# Minibinder mutations against an actinobacterial DNA glycosylase

The target is a DNA glycosylase from Actinomycetota. Every structure, contact and ranking below was computed, and nothing was measured in a lab.

Target sequence: MSESLDDLPEVADLAGPGMRLLLVGINPSPLTARTGYHFAHPGNRFYPALRRAGVLPEAARTPELAAPVLVERGVGITNLSPRPTARADELDDEEVRAGRERVTAAVRAHGPRVVAVAGVTSYRVAFADRRARLGRQAHDLEGAELWVVPNPSGLNAHATIDSLARDYREVAEAAGVPLDDVPTLP

Starting minibinder, the first current lead: SEAEIEHNEELLRKLRARLRALERRAQSGQGSPVQTKYVKDDIREARAEIEQVEEELRALRAEQAQ

Predicted starting complex, target first:
Amino acid sequence: MSESLDDLPEVADLAGPGMRLLLVGINPSPLTARTGYHFAHPGNRFYPALRRAGVLPEAARTPELAAPVLVERGVGITNLSPRPTARADELDDEEVRAGRERVTAAVRAHGPRVVAVAGVTSYRVAFADRRARLGRQAHDLEGAELWVVPNPSGLNAHATIDSLARDYREVAEAAGVPLDDVPTLP
Amino acid sequence: SEAEIEHNEELLRKLRARLRALERRAQSGQGSPVQTKYVKDDIREARAEIEQVEEELRALRAEQAQ
Repeated sequence: MSESLDDLPEVADLAGPGMRLLLVGINPSPLTARTGYHFAHPGNRFYPALRRAGVLPEAARTPELAAPVLVERGVGITNLSPRPTARADELDDEEVRAGRERVTAAVRAHGPRVVAVAGVTSYRVAFADRRARLGRQAHDLEGAELWVVPNPSGLNAHATIDSLARDYREVAEAAGVPLDDVPTLP
Repeated sequence: SEAEIEHNEELLRKLRARLRALERRAQSGQGSPVQTKYVKDDIREARAEIEQVEEELRALRAEQAQ
């Protein structure tokens, strides 16, 4: 059954006690709004990248199987905006800028060691830092290390599953997330 | 919605391009055993994702035609 996007509820954050790493997407897809699973749209490389990074085990093949493992390992997920859209560029800059306060509140509430925004372009708008690059930023956010990682969307032509796995493993290591052993890529 | 259709059409183009690049890499025979396994896994994933996006597009287009 199809619904108007305006009728979909806001998507709940993935959260639990002992959060070490807070991952910040831009906003939910319609599929995420319908299912409650972050990064769930076909073609999104989040889950295969996290499996290849060792953040998720090989058995966590679906978002449903992955979500409890992420929580157990201290990984949370929120978004700059809670509003679902078919395309992220449907958000205006004001809405993205408001995402800084939303993320700040989540960091205060959960106390992660690391917060990582998944998308350089959206980070630049939200944090008013037009020269920001991937990696750890010069400033912390409410005591958490502040990082930027690549957007895992299938539309991101500059990233592969391998490159995403390397970037996401690095930030998970900085956060102290328990990691599985995985082969090192050359 | 029309926005959903446009999004999935762009995604499908990118997924098909990704699959072609992976198939070329597999045909080259280059890489370690780990790299070869990952390319095969990625091909399988890309094919499954293309099928899923094609199904979603059919459903969205059918809804729009009402």

## Round 1: K14H, E56L, E63V

In the starting binder, K14 on helix 1 packed against the target's L155. On helix 2, E56 sat at the edge of contact with target R34, and E63 hydrogen-bonded to target S2. With all three mutations, predicted binding was far weaker, and the starting design stayed the current lead. The variant had no reliable modelled placement, so its new contacts can't be read. One possible cost was the loss of E56's negative charge near the positive R34.

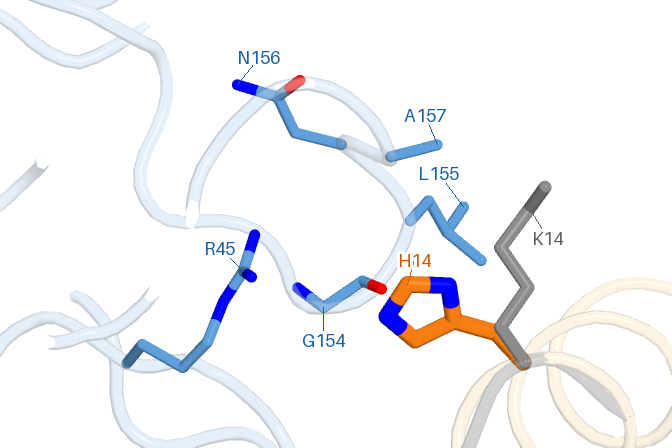
K14H, with the old side chain in gray, the new one in orange and target residues including R45, G154 and L155 in blue; the variant is laid onto the earlier design's pose. The close-ups each come from a single predicted structure, whose polar contacts are dashed; the text counts only contacts that most of the models share.

## Round 2: E4D, L11I, K14W

All three positions are on helix 1. E4 paired its charge with target R34 and rested on P30 and A86, L11 packed on G154 and L155, and K14 lay against L155. The triple variant scored far below the current lead, which was kept. Its placement on the target was too uncertain to interpret. Aspartate keeps the charge of E4 but is shorter, so it may reach R34 less well.

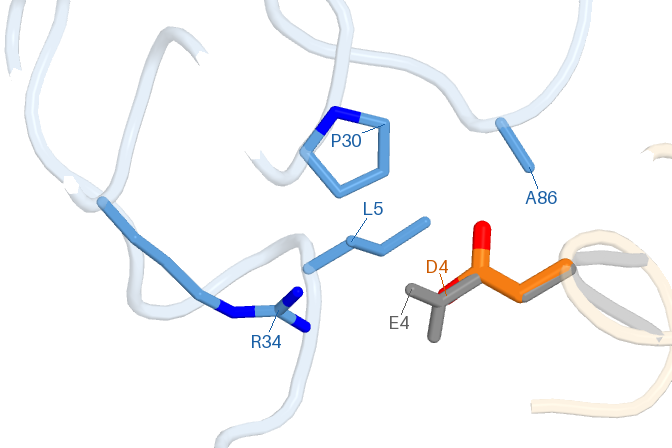
E4D beside target residues L5, P30, R34 and A86, with the variant laid onto the earlier design's pose.

## Round 3: A3W, E4Y

A3, near the start of helix 1, only grazed target A86 and E90. Its neighbour E4 held the salt bridge with R34 and packed on P30 and A86. The pair underperformed the current lead in silico by a wide margin, and the lead did not change. The binder settled in a different pose, with W3 against target L31, A40 and P63 and Y4 against T62 and P63. Tyrosine has no negative charge to offer R34, which may have loosened the original docking.

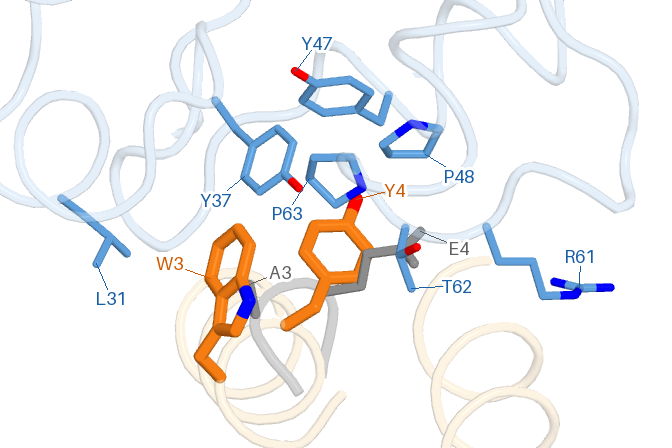
E4Y and A3W near target residues L31, Y47, T62 and P63, with the old binder laid onto the new pose.

## Round 4: E4F, K14T

This round replaced the same E4, with its R34 salt bridge, and K14, which packed on target L155. Predicted affinity decreased sharply, so the current lead carried on. F4 did find hydrophobic company in target L5, P30 and A86, and T14 still touched L155. Elsewhere, though, H7 lost its packing on H41 and L155, and N8 lost its hydrogen bond to H41. The likely lesson is that greasy contact at position 4 did not make up for the missing charge pair.

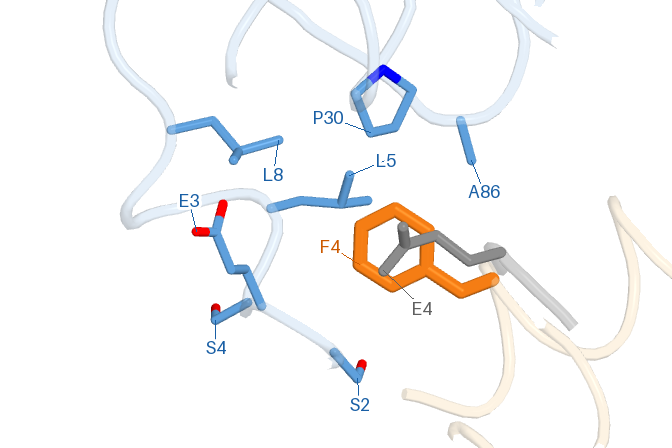
E4F beside target residues L5, L8, P30 and A86.

## Round 5: L11A, V34W

L11 on helix 1 packed on target G154 and L155, while V34, at the start of helix 2, packed on P183. The double variant ranked far below the current lead in predicted binding, and the lead was retained. No trustworthy pose came out of the modelling. Alanine offers less hydrophobic surface to L155, and tryptophan is much bulkier than valine; either could have hurt.

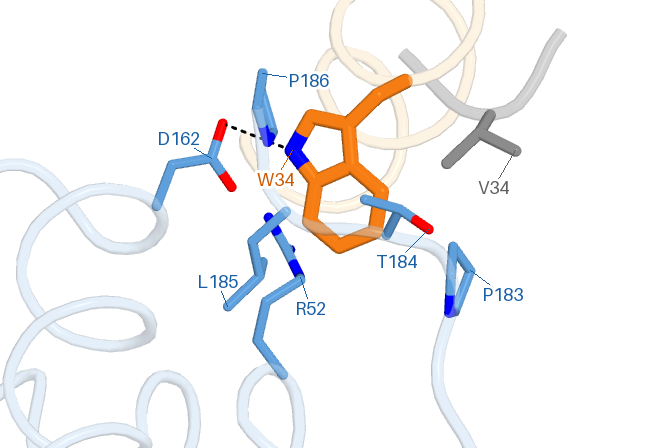
V34W beside target residues R52, P183, L185 and P186.

## Round 6: E45R, E56K

Both positions are on helix 2. E45 formed a salt bridge with target R51, and E56 came near R34. Predicted affinity fell steeply with the two mutations, leaving the current lead in place. The variant's position on the target could not be assigned with confidence. Both changes put a positive charge near a target arginine, so repulsion is a plausible cause.

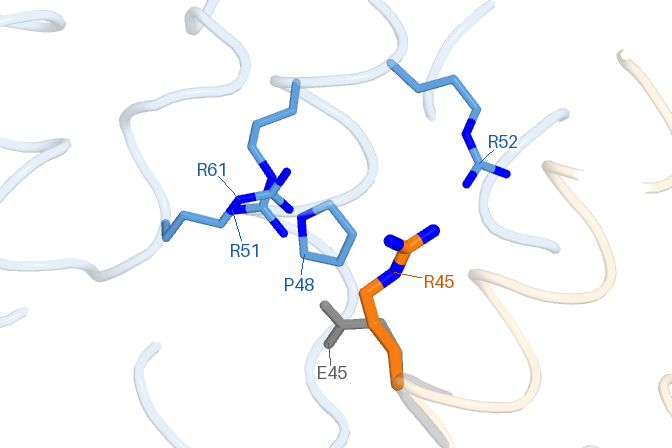
E45R beside target residues P48, R51, R52 and R61, with the variant laid onto the earlier design's pose.

## Round 7: S1F, L11K, Q52Y

S1, at the binder's flexible start, brushed target L5. L11 packed on G154 and L155, and Q52 on helix 2 packed on P42. Together the mutations gave far weaker predicted binding, and the current lead stood. The model offered no dependable view of the new side chains. L11K swaps a hydrophobic side chain for a charged one against L155, a probable penalty, though the other two changes can't be cleared.

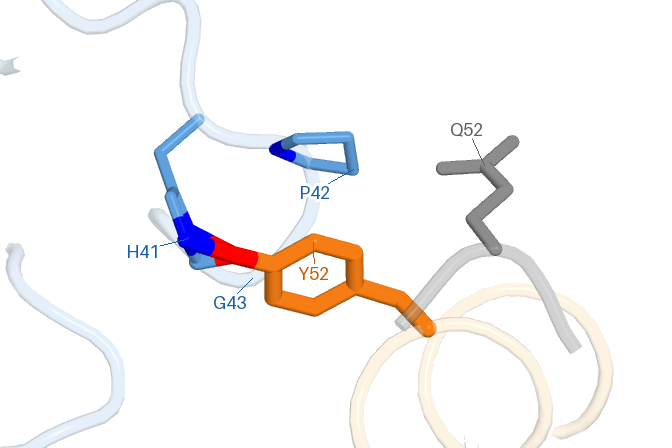
Q52Y beside target residues H41, P42 and G43.

## Round 8: Q35R, Y38W

Q35 packed on target P186, and Y38, one helical turn along helix 2, packed on R52 and L185. The variant scored far below the current lead, which was not replaced. Here the pose was readable: R35 remained on P186, and W38 kept R52 but touched P183 instead of L185. Within the binder, D41 now sat close to the target's E58, two like charges. These modest shifts don't explain so large a drop.

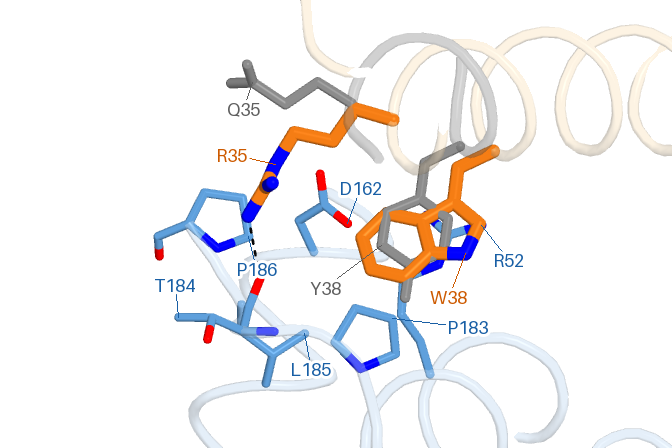
Y38W and Q35R beside target residues R52, P183, L185 and P186.

## Round 9: S1L, V53R, E63R

S1 lightly touched target L5, V53 on helix 2 packed on P42, and E63 near the binder's end hydrogen-bonded to S2. With the three mutations in place, the design did far worse than the current lead in silico, and the lead was unchanged. Its modelled contacts were too unsure to use. V53R puts a large charged side chain where a small hydrophobic one met proline, which may have been unfavorable.

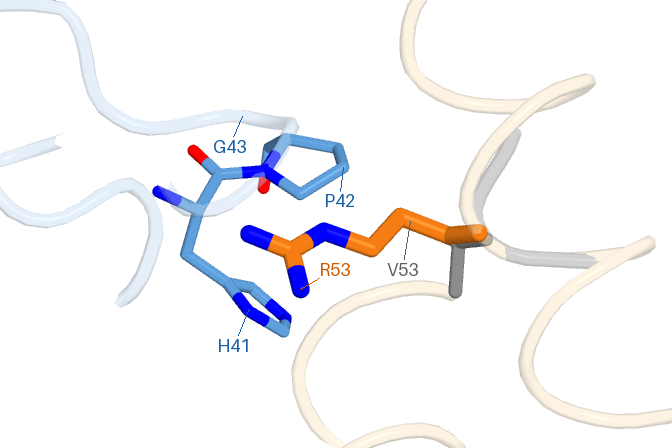
V53R beside target residues H41, P42 and G43, with the variant laid onto the earlier design's pose.

## Round 10: L15Y, R18M, E49D

L15 on helix 1 just reached target G43. R18 hydrogen-bonded to the backbone of G154 and packed on R45 despite their like charges. E49 on helix 2 hydrogen-bonded to the backbone of G43. Predicted affinity dropped heavily, and the current lead was kept. No firm placement emerged. Methionine lacks arginine's polar end, so the link to G154 was probably lost.

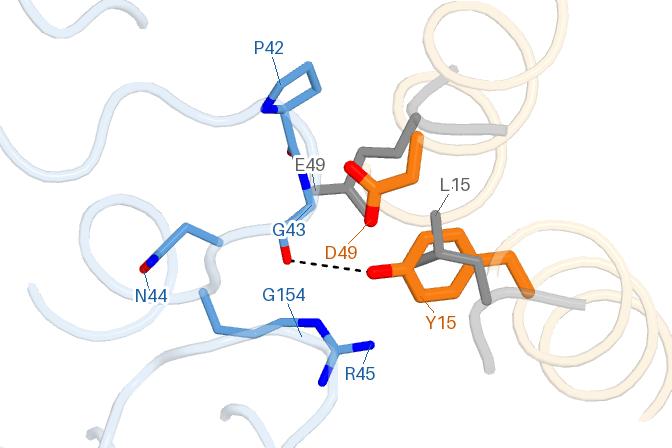
E49D and L15Y beside target residues P42, G43, R45 and G154.

## Round 11: E10Q, L11N

E10 made a salt bridge with target R87 and packed on L155. Next to it, L11 packed on G154 and L155. The pair was predicted to bind much more weakly than the current lead, which remained the design to beat. The model could not place the variant convincingly. Glutamine is neutral and can't form the salt bridge, while asparagine is polar where leucine was greasy; the two effects can't be separated.

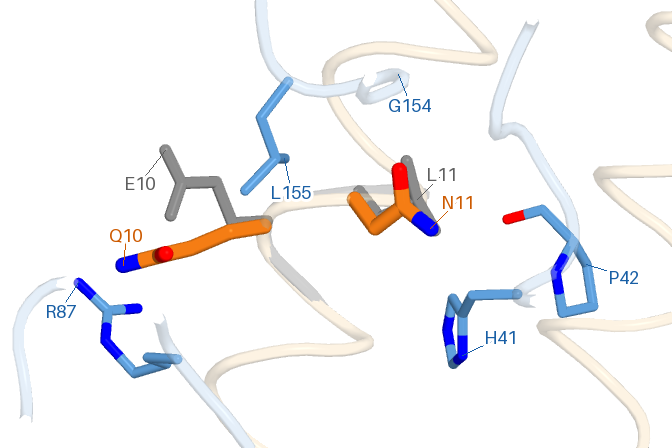
L11N and E10Q beside target residues H41, P42, R87 and L155, with the variant laid onto the earlier design's pose.

## Round 12: L11V, E49Q

L11 packed on target G154 and L155, and E49 hydrogen-bonded to the backbone of G43. The double variant outperformed the current lead in silico and became the new lead, carrying both mutations forward. V11 packed on H41 and L155, and Q49's side chain hydrogen-bonded to the backbones of P42 and N44. Y38 also gained a hydrogen bond to the backbone of P183. Glutamine can hydrogen-bond without a charge, which may suit this loop, but the gain belongs to the pair.

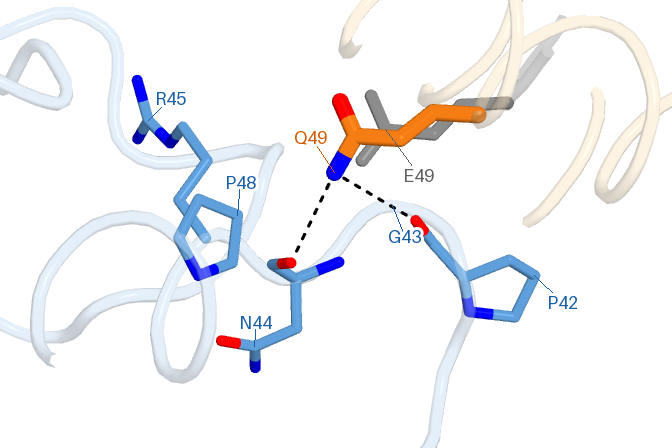
E49Q beside target residues P42, G43, N44 and R45.

## Round 13: E4I, L15Y, E45I

In the new lead, E4 still paired with target R34, L15 sat at the edge of G43, and E45 paired with R51 while packing on P48. The triple variant fell far below it in predicted binding and was set aside. The pose shifted: I4 lost steady contact, Y15 reached G154 and A157, and I45 packed on R45, P48 and I161. Removing two acids that faced arginines is the likeliest cost.

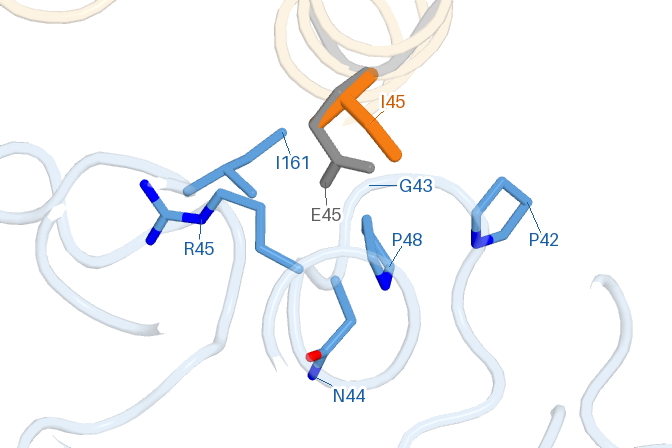
E45I beside target residues R45, P48 and I161, with the old binder laid onto the new pose.

## Round 14: D41Q, Q64A

D41 on helix 2 skimmed target R52, and Q64, near the binder's end, had no steady contact. Predicted affinity was essentially unchanged, so the current lead was kept. Q41 picked up a hydrogen bond to R52, while Y38 lost the one to the backbone of P183. That gain and loss may have cancelled out. A64, like Q64, touched nothing steadily.

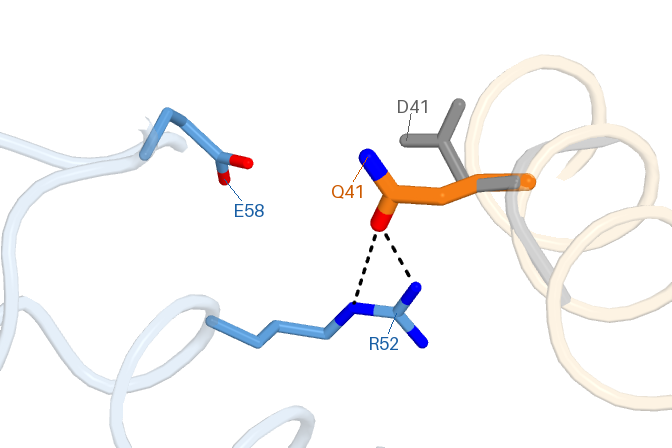
D41Q beside target residues R52 and E58.

## Round 15: A3I, E4L, V11I

A3 grazed target A86 and E90, E4 held its salt bridge with R34, and V11 packed on H41 and L155. Predicted binding was far weaker with the three mutations, and the current lead survived. L4 packed on L5 only, I11 kept H41 but not L155, and H7 lost its packing on both of those residues. The lost charge pair with R34 is again a reasonable suspect.

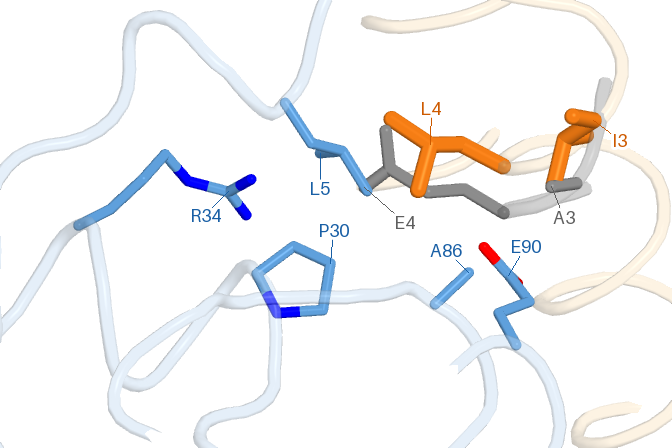
E4L and A3I beside target residues L5, P30, R34 and A86.

## Round 16: Q35G, Q49A, E63M

Q35 packed on target P186, Q49 hydrogen-bonded to the backbones of P42 and N44, and E63 only skirted E3. The variant scored level with the current lead, which therefore stayed. G35 and M63 had no steady contact, and A49 merely grazed P42. These three side chains together seem to have contributed little net predicted binding, even though Q49's contacts looked favorable.

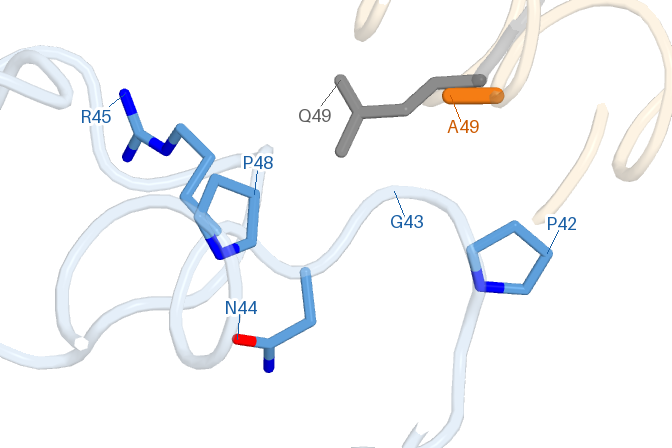
Q49A beside target residues P42, G43, N44 and R45.

## Round 17: H7T, N8S, Q35E

H7 packed on target H41, R87 and L155, its neighbour N8 hydrogen-bonded to H41, and Q35 packed on P186. Predicted affinity rose with the three mutations, and the variant became the current lead. T7 kept only R87, S8 retained the hydrogen bond to H41, and E35 still packed on P186. Serine is small but polar, enough to preserve that bond. The contacts alone don't show where the gain came from.

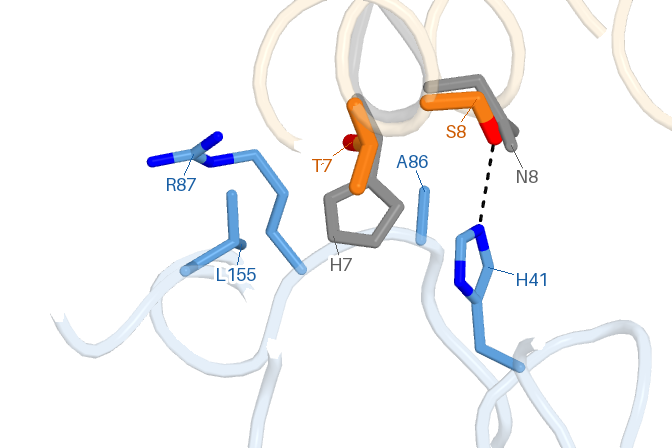
H7T and N8S beside target residues H41, A86, R87 and L155.

## Best design

The round 17 design was the overall best, with predicted binding far stronger than the start. It carries H7T, N8S, L11V, Q35E and E49Q.

Best design sequence: SEAEIETSEEVLRKLRARLRALERRAQSGQGSPVETKYVKDDIREARAQIEQVEEELRALRAEQAQ

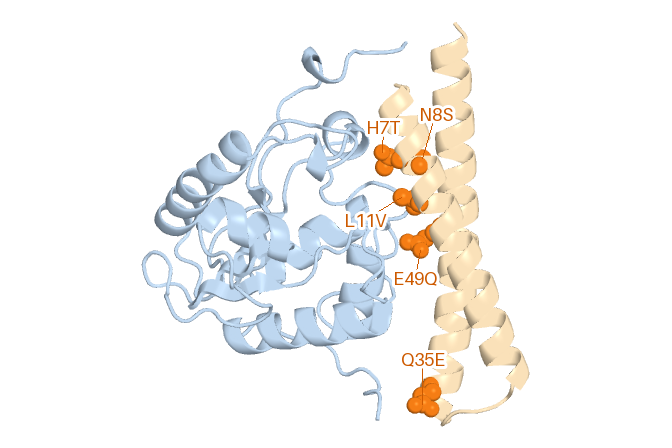
The whole final complex, with the target in pale blue, the binder in pale orange and the side chains that differ from the start as orange spheres.

## What this target wants from a binder

The predictions favor acids facing the target's arginines: E4 toward R34, E10 toward R87, D42 toward R52, and E45 toward R51 and R61. Every replacement tried at 4, 10 and 45 came with a large loss, always alongside other mutations; D42 was never varied. At position 4, even aspartate was in a losing set.

Position 11 favors a hydrophobic side chain against H41 and L155. Valine was in a winning pair, while alanine, isoleucine, lysine and asparagine were all in losing sets, so greasiness alone is not enough. K14, V34, Y38, Q52 and V53 are best left as they are, since each change tried there accompanied a large loss.

Positions 7 and 8 accept small polar residues, with S8 keeping its bond to H41. Positions 35 and 49 look more forgiving: glycine and alanine there passed together without a clear change, although arginine at 35 and aspartate at 49 were in losing sets. The main things to avoid are positive charge facing the arginines, hydrophobic replacements for their acid partners, and polar or charged residues at position 11.